Nanobody Replacements Against a Bacillus cereus EndoU Domain Protein

The target is an EndoU domain-containing protein from Bacillus cereus.

Target sequence: MRRNRLIGFELEIKVLQVCEVNPENGVYRAKVKVGDQVKGAPSTFFPNDWSRTEVLKAIEEAYGNARFQAGSSNAYIGVTSNGMKIRMFLTPNRKIILAFPIYKR

Starting nanobody, numbered sequentially along the chain: QVQLQESGGGLVQAGGSLRLSCAASGSTSGLNIFGWYRQAPGKQRELVAVILGSTTFYADSVKGRFTISRDNAKNTVYLQMDSLRPEDTAVYYCNANDIDSGGPEYWGQGTQVTVSS

Computed backbone of the complex, before any changes:
């Protein structure tokens, strides 16, 4: 598992090819393999040069202001001090199931 | 476009079991997270169970009684519901998503589950 992609648990995700990188914040999209299967759509990742600590700090910042995304199943969107938007899925106990940055061109 | 079709709902006595199915059709490549949600009359829709790859999550109220599973070859997600209680009475909705791509979510039309005491 590549660090800086997902928070909360390890998925069997392998990056095959970086497709796009936002030069302002380093969020990128890449073609991935999930288990043995190449995923049809690119996945979105936190900047490749971020440590686990930097990822967790960004998620904590966004969590502090996260609002339910209207129309979604269970998604919340928050923003870091640097303007990075992070989409999170929460349990009813407000624990983070998953967190991903939102890619913007 | 993706269509989700739930089936398997119905009336059952408390303590009984039901198995819900959700068949996905259309442009299903890339869908990677599936979930079951339920809504009882007068209440907000609530998460029941989610499956992403081999990882599952359950609401506390159903943990140990309900099991979510997926058959990737059939593009079908299941919810096995055991030890049913009257408070499980609700319309159950299937949801599908490509969580990491930012694409749209898809919902089924719902299937009624009614648990009599």
């Amino acid at each position: 598992m590549r660090r800086n992609r997902l928070i909360g648990f390890e998925l069997e995700i392998k990056v095959l090819q970086v497709c796009e990188v936002n030069p302002e914040n380093g969020v990128y999209r890449a073609k991935v393999k999930v288990g043995d299967q190449v995923k049809g759509a690119p996945s979105t990742f936190f900047p490749n040069d971020w440590s686990r600590t930097e990822v967790l700090k960004a998620i904590e910042e966004a969590y502090g202001n996260a609002r339910f995304q209207a129309g979604s199943s269970n998604a919340y969107i928050g923003v870091t001090s640097n303007g990075m938007k992070i989409r999170m899925f929460l349990t009813p106990n407000r624990k983070i199931i998953l967190a991903f940055p939102i890619y913007k061109r | 476009q993706v269509q989700l079709q739930e089936s398997g709902g119905g009336l059952v006595q408390a303590g009984g079991s039901l198995r819900l199915s959700c068949a996905a059709s259309g442009s299903t490549s890339g869908l990677n997270i599936f979930g079951w949600y339920r809504q009882a009359p007068g209440k907000q829709r609530e998460l029941v169970a989610v499956i992403l790859g081999s990882t599952t999550f359950y609401a506390d109220s159903v943990k140990g009684r309900f099991t979510i599973s997926r058959d990737n070859a059939k593009n079908t997600v299941y919810l096995q519901m055991d030890s049913l209680r009257p408070e499980d009475t609700a319309v159950y909705y299937c949801n599908a998503n490509d969580i990491d791509s930012g694409g749209p979510e898809y919902w089924g039309q719902g299937t009624q589950v009614t648990v009599s005491s």

All structures and binding effects here are computed predictions, not measurements.

Q: The binder's N97, in CDR3, only grazes the target's R87 and F89. What does N97K do to the strength of the complex?

A: It is predicted to strengthen it, and this mutant becomes the working design. K97 hydrogen-bonds to the target's S73 and rests against F89. Lysine probably suits the spot because its long carbon stem can lie along an aromatic ring while its tip reaches a polar partner.

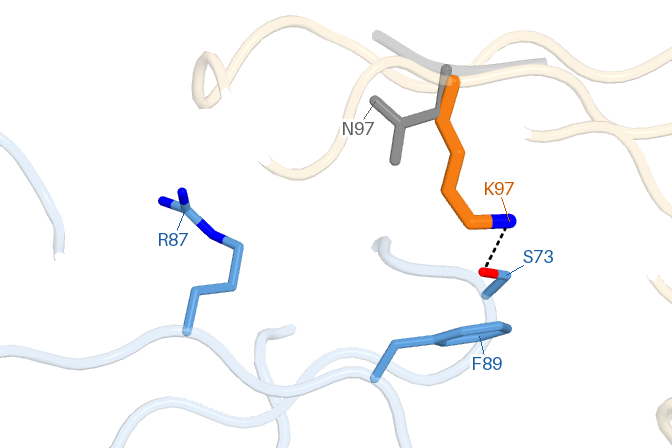
N97K with the target's S73, R87 and F89, showing the old side chain in gray, the new one in orange and target residues in blue. Throughout, dashed lines are the polar contacts of just the one model drawn; the description keeps to bonds found in a majority of the models.

Q: Next along CDR3, D98 forms a salt bridge with the target's K39. Would D98M hurt how this binder sticks to the target?

A: Yes, it is predicted to hurt badly, and D98 stays. The mutant has no reliable modelled placement, so its contacts are unknown. Methionine cannot pair with a lysine's charge, which is a plausible cause, though the aspartate may also help shape the loop.

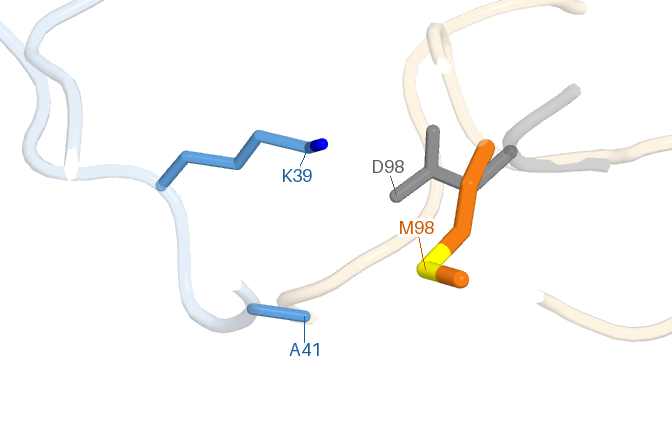
D98M with the target's K39 and A41.

Q: D100, in CDR3, makes salt bridges with the target's R5 and K39, hydrogen-bonds to S43, lies against F100 and bonds through its backbone to T44. Is the D100E mutant a better binder, a worse one, or equivalent?

A: Equivalent, by prediction, so the working design keeps D100. E100 preserves the salt bridges and the contacts with S43 and F100, while trading the T44 bonds for a backbone hydrogen bond to the target's R87. The binder's I33 also meets the target's F89. This site seems to accept either length of acidic side chain.

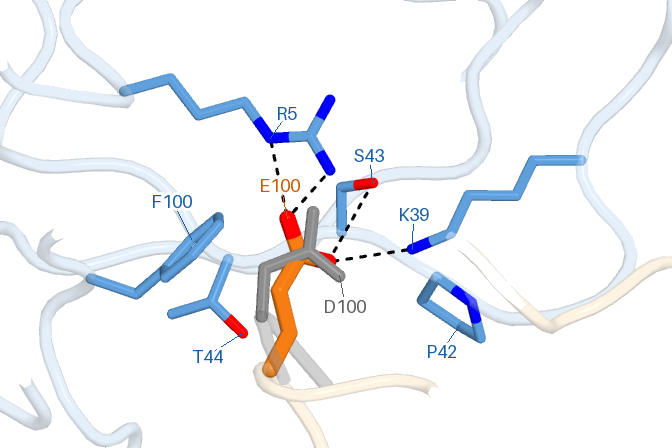
D100E with the target's R5, K39, S43, T44 and F100.

Q: F57, in CDR2, sits against the target's F9, T91 and I97, while S101, in CDR3, brushes R29, K39, A41 and P42. Suppose F57W and S101Q were both present. Would this become a poorer binder?

A: Yes, a poorer one is predicted, and neither replacement is kept. No dependable bound arrangement emerges. Both new side chains are larger and could crowd the interface, but the blame cannot be assigned to either alone.

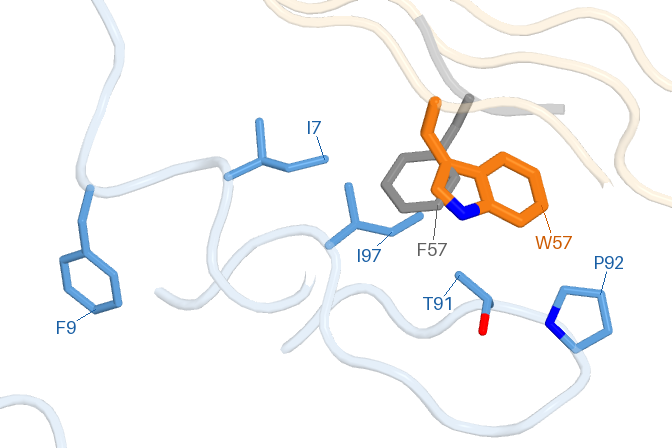
F57W with the target's F9, T91 and I97.

Q: In CDR2, G53 has no lasting contact with the target, and T55 lies against the target's F9. Would a mutant with G53Y and T55R bind more weakly than the working design, or more strongly?

A: More strongly, the prediction says, and both replacements join the working design. Y53 reaches the target's L11 and V34, R55 maintains the F9 contact, and the binder's N32 now touches the target's K39. An aromatic ring covering nonpolar surface that glycine left bare is an appealing explanation, although this mutant cannot separate the two replacements.

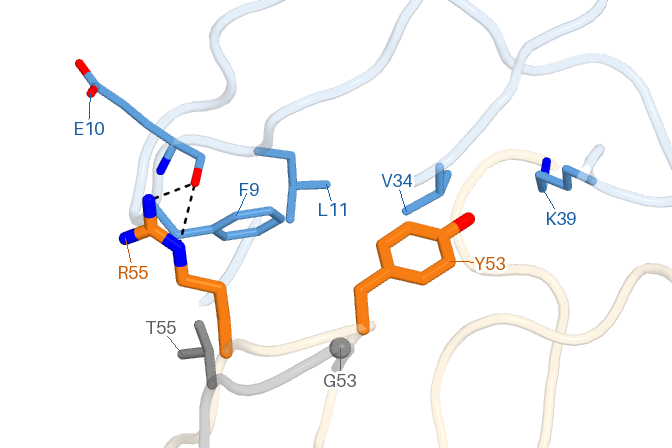
G53Y and T55R with the target's F9, L11, V34 and K39.

Q: E105, in CDR3, nestles against the target's S72 and S73, hydrogen-bonding to both the side chain and backbone of S73. Does the binder bind better with E105P?

A: No, predicted binding is far worse, and E105 is retained. The mutant cannot be placed on the target with confidence. Proline has no side-chain group to accept those hydrogen bonds, so it probably gives up an important hold on this target loop. It may also distort CDR3.

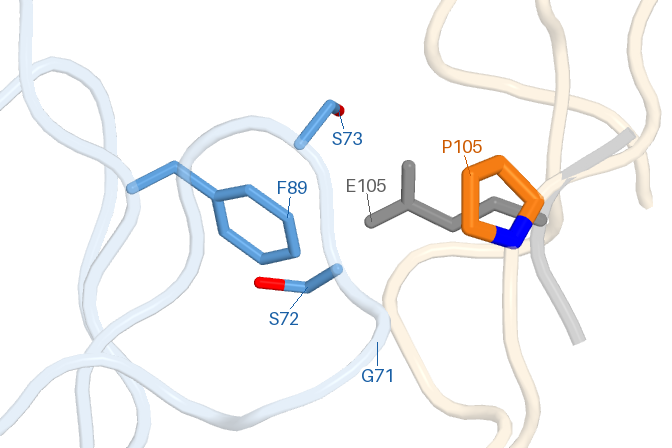
E105P with the target's S72, S73 and F89.

Q: L52, in CDR2, contacts the target's F9 and L98, and S101, in CDR3, now just skims R87. What do L52N and S101D together do to the strength of the complex?

A: Nothing notable is predicted, so the working design is unchanged. N52 keeps L98 but loses F9, while D101 forms a salt bridge with the target's R29. The binder's I99 gains contact with the target's R87, and D100 loses a backbone hydrogen bond to the target's T44. Gains and losses may cancel, or each may simply matter little.

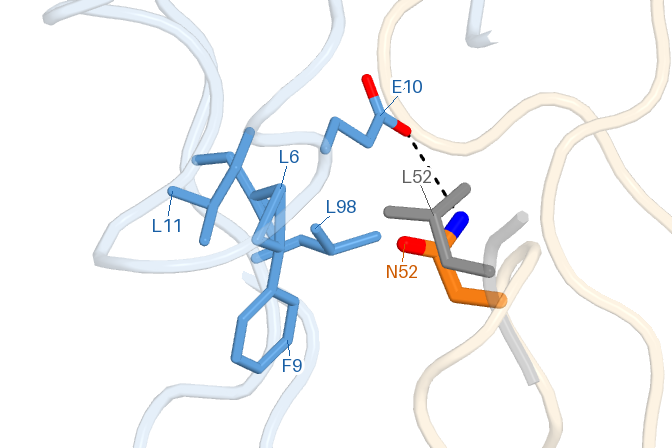
L52N with the target's F9, L11 and L98.

Q: R55, in CDR2, leans on the target's F9. Would R55Y hurt how this binder sticks to the target?

A: No, the prediction shows no real effect, and R55 remains. Y55 touches the target's F9, I97 and L98 and hydrogen-bonds to the backbone of I97. Elsewhere, the binder's Y37, F57 and I99 pick up contacts, while D100 parts from the target's F100. The richer contacts do not explain the flat result, but position 55 apparently does not need a positive charge.

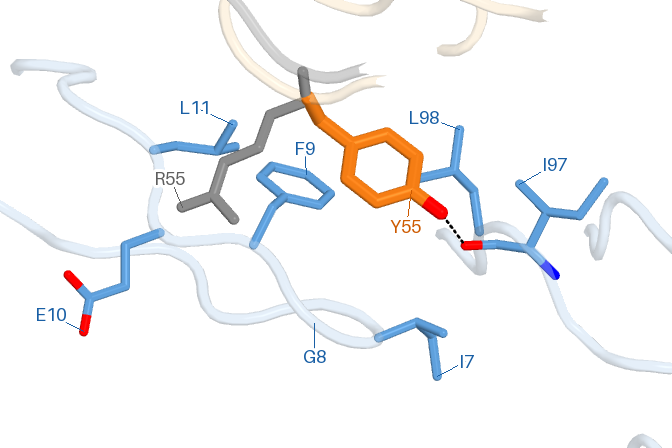
R55Y with the target's F9, I97 and L98.

Q: Back in CDR3, E105 holds the target's S72 and S73 through close contact and hydrogen bonds to S73. How does E105Y rate: better binder, worse binder, or equivalent?

A: A much worse binder is predicted, again without a trustworthy bound structure, so E105 stays. Tyrosine does not restrict the backbone as proline does, yet it fares similarly. The likely shared cause is the loss of the carboxylate, whose grip on S73 a bulky ring with a hydroxyl would struggle to reproduce.

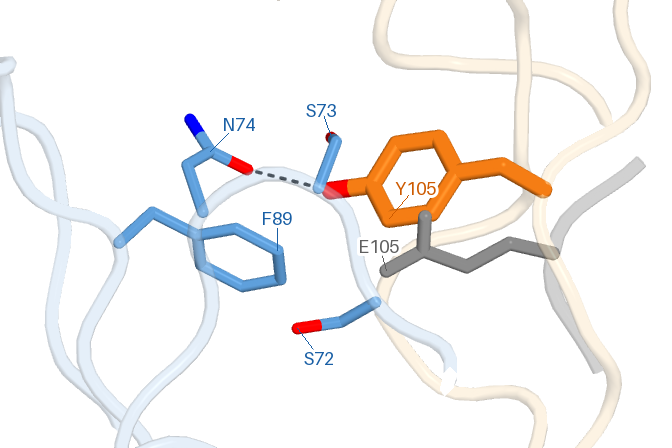
E105Y with the target's S72, S73, N74 and F89.

Q: In the working design, F57 of CDR2 rests on the target's I97. If F57L were present, would this become a poorer binder?

A: No, it is expected to be about as good as before, and the replacement is not adopted. L57 also rests on I97. The binder's D100 gains a hydrogen bond between its backbone and that of the target's T44, while N32 leaves the target's K39. A nonpolar side chain seems sufficient here, with no need for a ring.

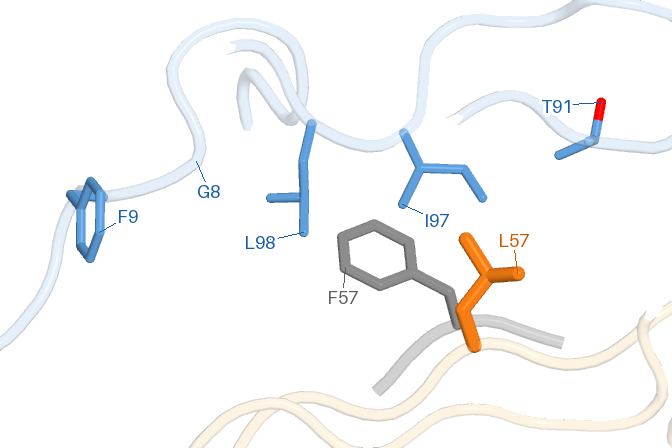
F57L with the target's F9, T91, I97 and L98.

Q: The CDR2 residues R55 and F57 touch the target's F9 and I97, respectively. Would the R55S and F57M mutant bind more weakly than the working design, or more strongly?

A: More weakly, according to the prediction, and both are set aside. S55 still meets F9 and hydrogen-bonds to the backbone of the target's E10. M57 spreads across the target's G8, F9 and I97, and the binder's Y37 reaches the target's N74. These contacts do not account for the decline, and neither replacement is tested alone.

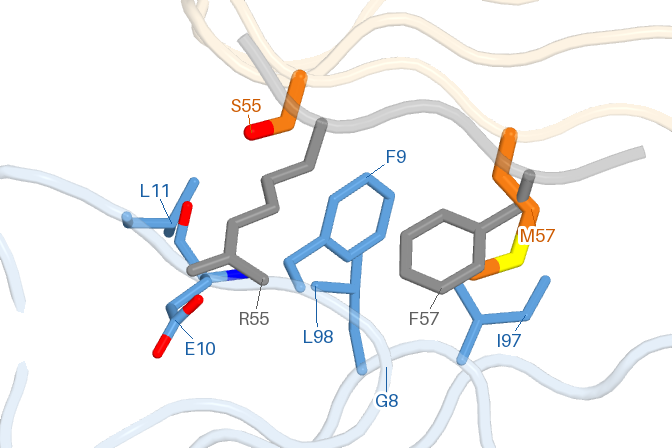
R55S and F57M with the target's G8, F9, E10 and I97.

Q: D100, in CDR3, currently has a salt bridge with the target's K39, a hydrogen bond to S43, contact with F100, and backbone hydrogen bonds to R29 and T44. Does the binder bind better with D100Y?

A: No, it is predicted to bind worse, and D100 is kept. Y100 lies against the target's L6 and S43 but makes none of those polar links. The binder's S29 and N32 also lose the target's G40 and K39, though D60 gains a hydrogen bond to the target's N93. Since glutamate is tolerated and tyrosine is not, the negative charge is probably what this basic patch favors.

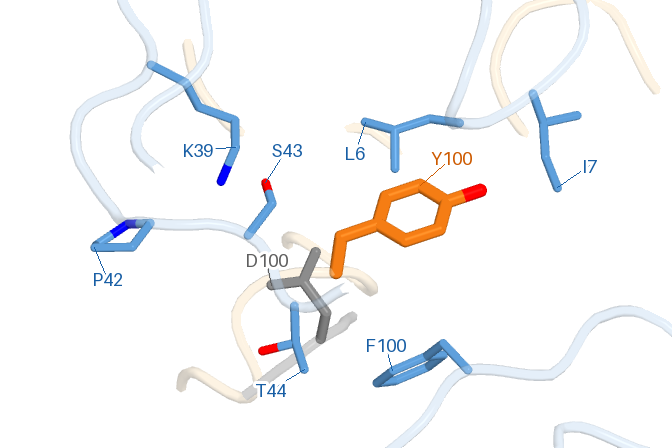
D100Y with the target's L6, K39, S43, T44 and F100.

Q: G102, in CDR3, makes only glancing contact with the target's R87. What does G102N do to the strength of the complex?

A: The computed strength hardly changes, so G102 remains. N102 hydrogen-bonds to R87, while the binder's N32 loses touch with the target's K39. A new hydrogen bond at the fringe of an interface may do little more than replace one with water.

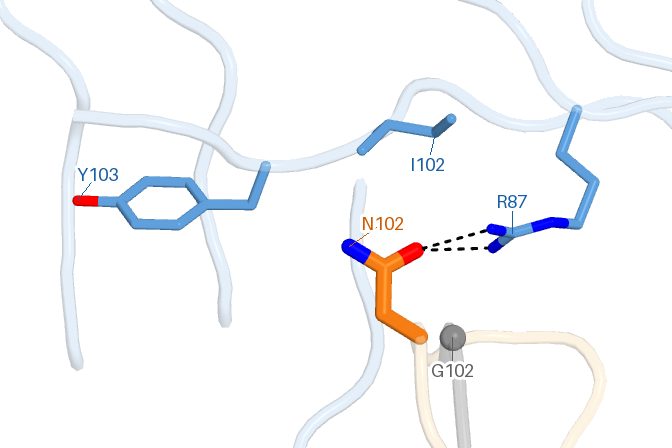
G102N with the target's R87.

Q: I33, in CDR1, only just reaches the target's L98. Would I33P hurt how this binder sticks to the target?

A: Yes, it is predicted to hurt, and it is not carried forward. P33 makes no consistent target contact. The binder's S29 and N32 lose the target's G40 and K39, although D100 and S101 gain hydrogen bonds to the target's T44, K39 and P42. Proline is probably too short to reach the nonpolar surface, and its rigid backbone may unsettle CDR1.

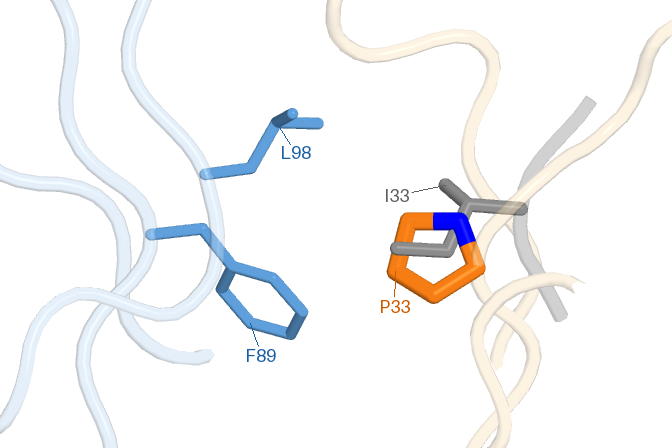
I33P with the target's F89 and L98.

Q: Starting again from I33 and its faint contact with the target's L98, is the I33M mutant a better binder, a worse one, or equivalent?

A: A better binder is predicted, and M33 enters the working design. It settles against the target's F89, while the binder's L47 gains the target's N74 and P92, and V50 gains the target's I97. The longer, flexible side chain probably reaches nonpolar surface that isoleucine and proline miss. The S29 and N32 contacts disappear here too, so their loss alone is unlikely to explain the proline result. Even the salt bridge from D98 to the target's K39 lapses, hinting that D98 matters for more than that pairing.

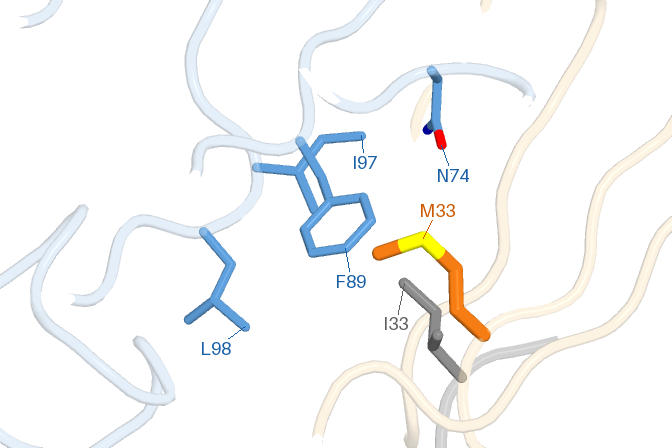
I33M with the target's N74, F89, I97 and L98.

Q: I99, in CDR3, sits against the target's F89 and L98. Suppose I99T were present. Would this become a poorer binder?

A: No, a better one by prediction, and T99 is kept. It retains F89 and L98 and also touches the target's F100. The binder's S29 and N32 recover the target's G40 and K39, and framework N72 hydrogen-bonds to the target's Q37. In exchange, K97 loses a hydrogen bond to the target's N74, and D100 lies less snugly against K39. Threonine is branched like isoleucine but smaller, which may let the binder seat more closely.

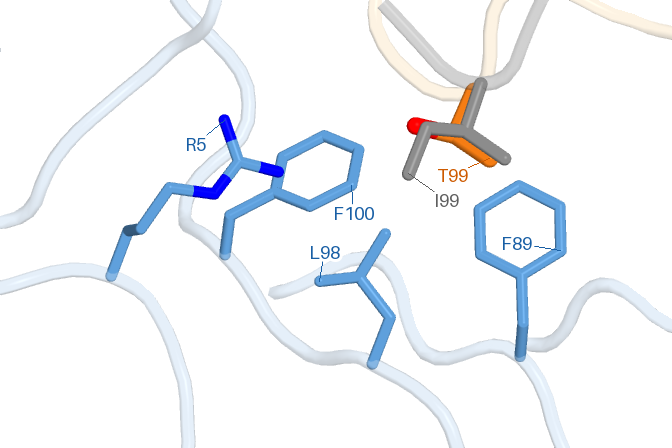
I99T with the target's R5, F89, L98 and F100.

Q: Which design comes out best overall?

A: The one carrying I33M, G53Y, T55R, N97K and I99T. It is predicted to bind far better than the starting nanobody, and its interface is modelled with confidence.

Final sequence: QVQLQESGGGLVQAGGSLRLSCAASGSTSGLNMFGWYRQAPGKQRELVAVILYSRTFYADSVKGRFTISRDNAKNTVYLQMDSLRPEDTAVYYCNAKDTDSGGPEYWGQGTQVTVSS

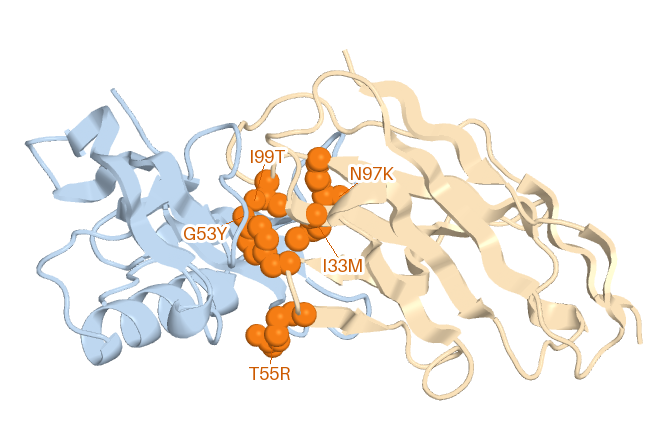
The whole final complex, with the target in pale blue, the binder in pale orange and the side chains that differ from the start as orange spheres.

Q: What does this target want from a binder?

A: The predictions favor a nonpolar center flanked by polar anchors. The target's F89, I97, L98 and F100 form the center, and they are best met by a long, flexible methionine at binder position 33, a compact threonine at 99, and phenylalanine or leucine at 57. Lysine at 97 links F89 to the target's S73, which also hydrogen-bonds with the binder's E105 and framework Y37. On the other flank, the target's R5 and K39 favor acids: aspartate at binder position 98, and aspartate or glutamate at 100. Tyrosine at 53 covers the target's V34, though its predicted benefit is seen only together with T55R, and position 55 accepts arginine or tyrosine.

The predictions argue most strongly against giving up the acids at 98 and 105. They also disfavor tyrosine at 100, proline at 33, and the pairs F57W with S101Q and R55S with F57M. Extra contacts at the edges, such as those from Y55 or N102, bring no predicted gain on their own.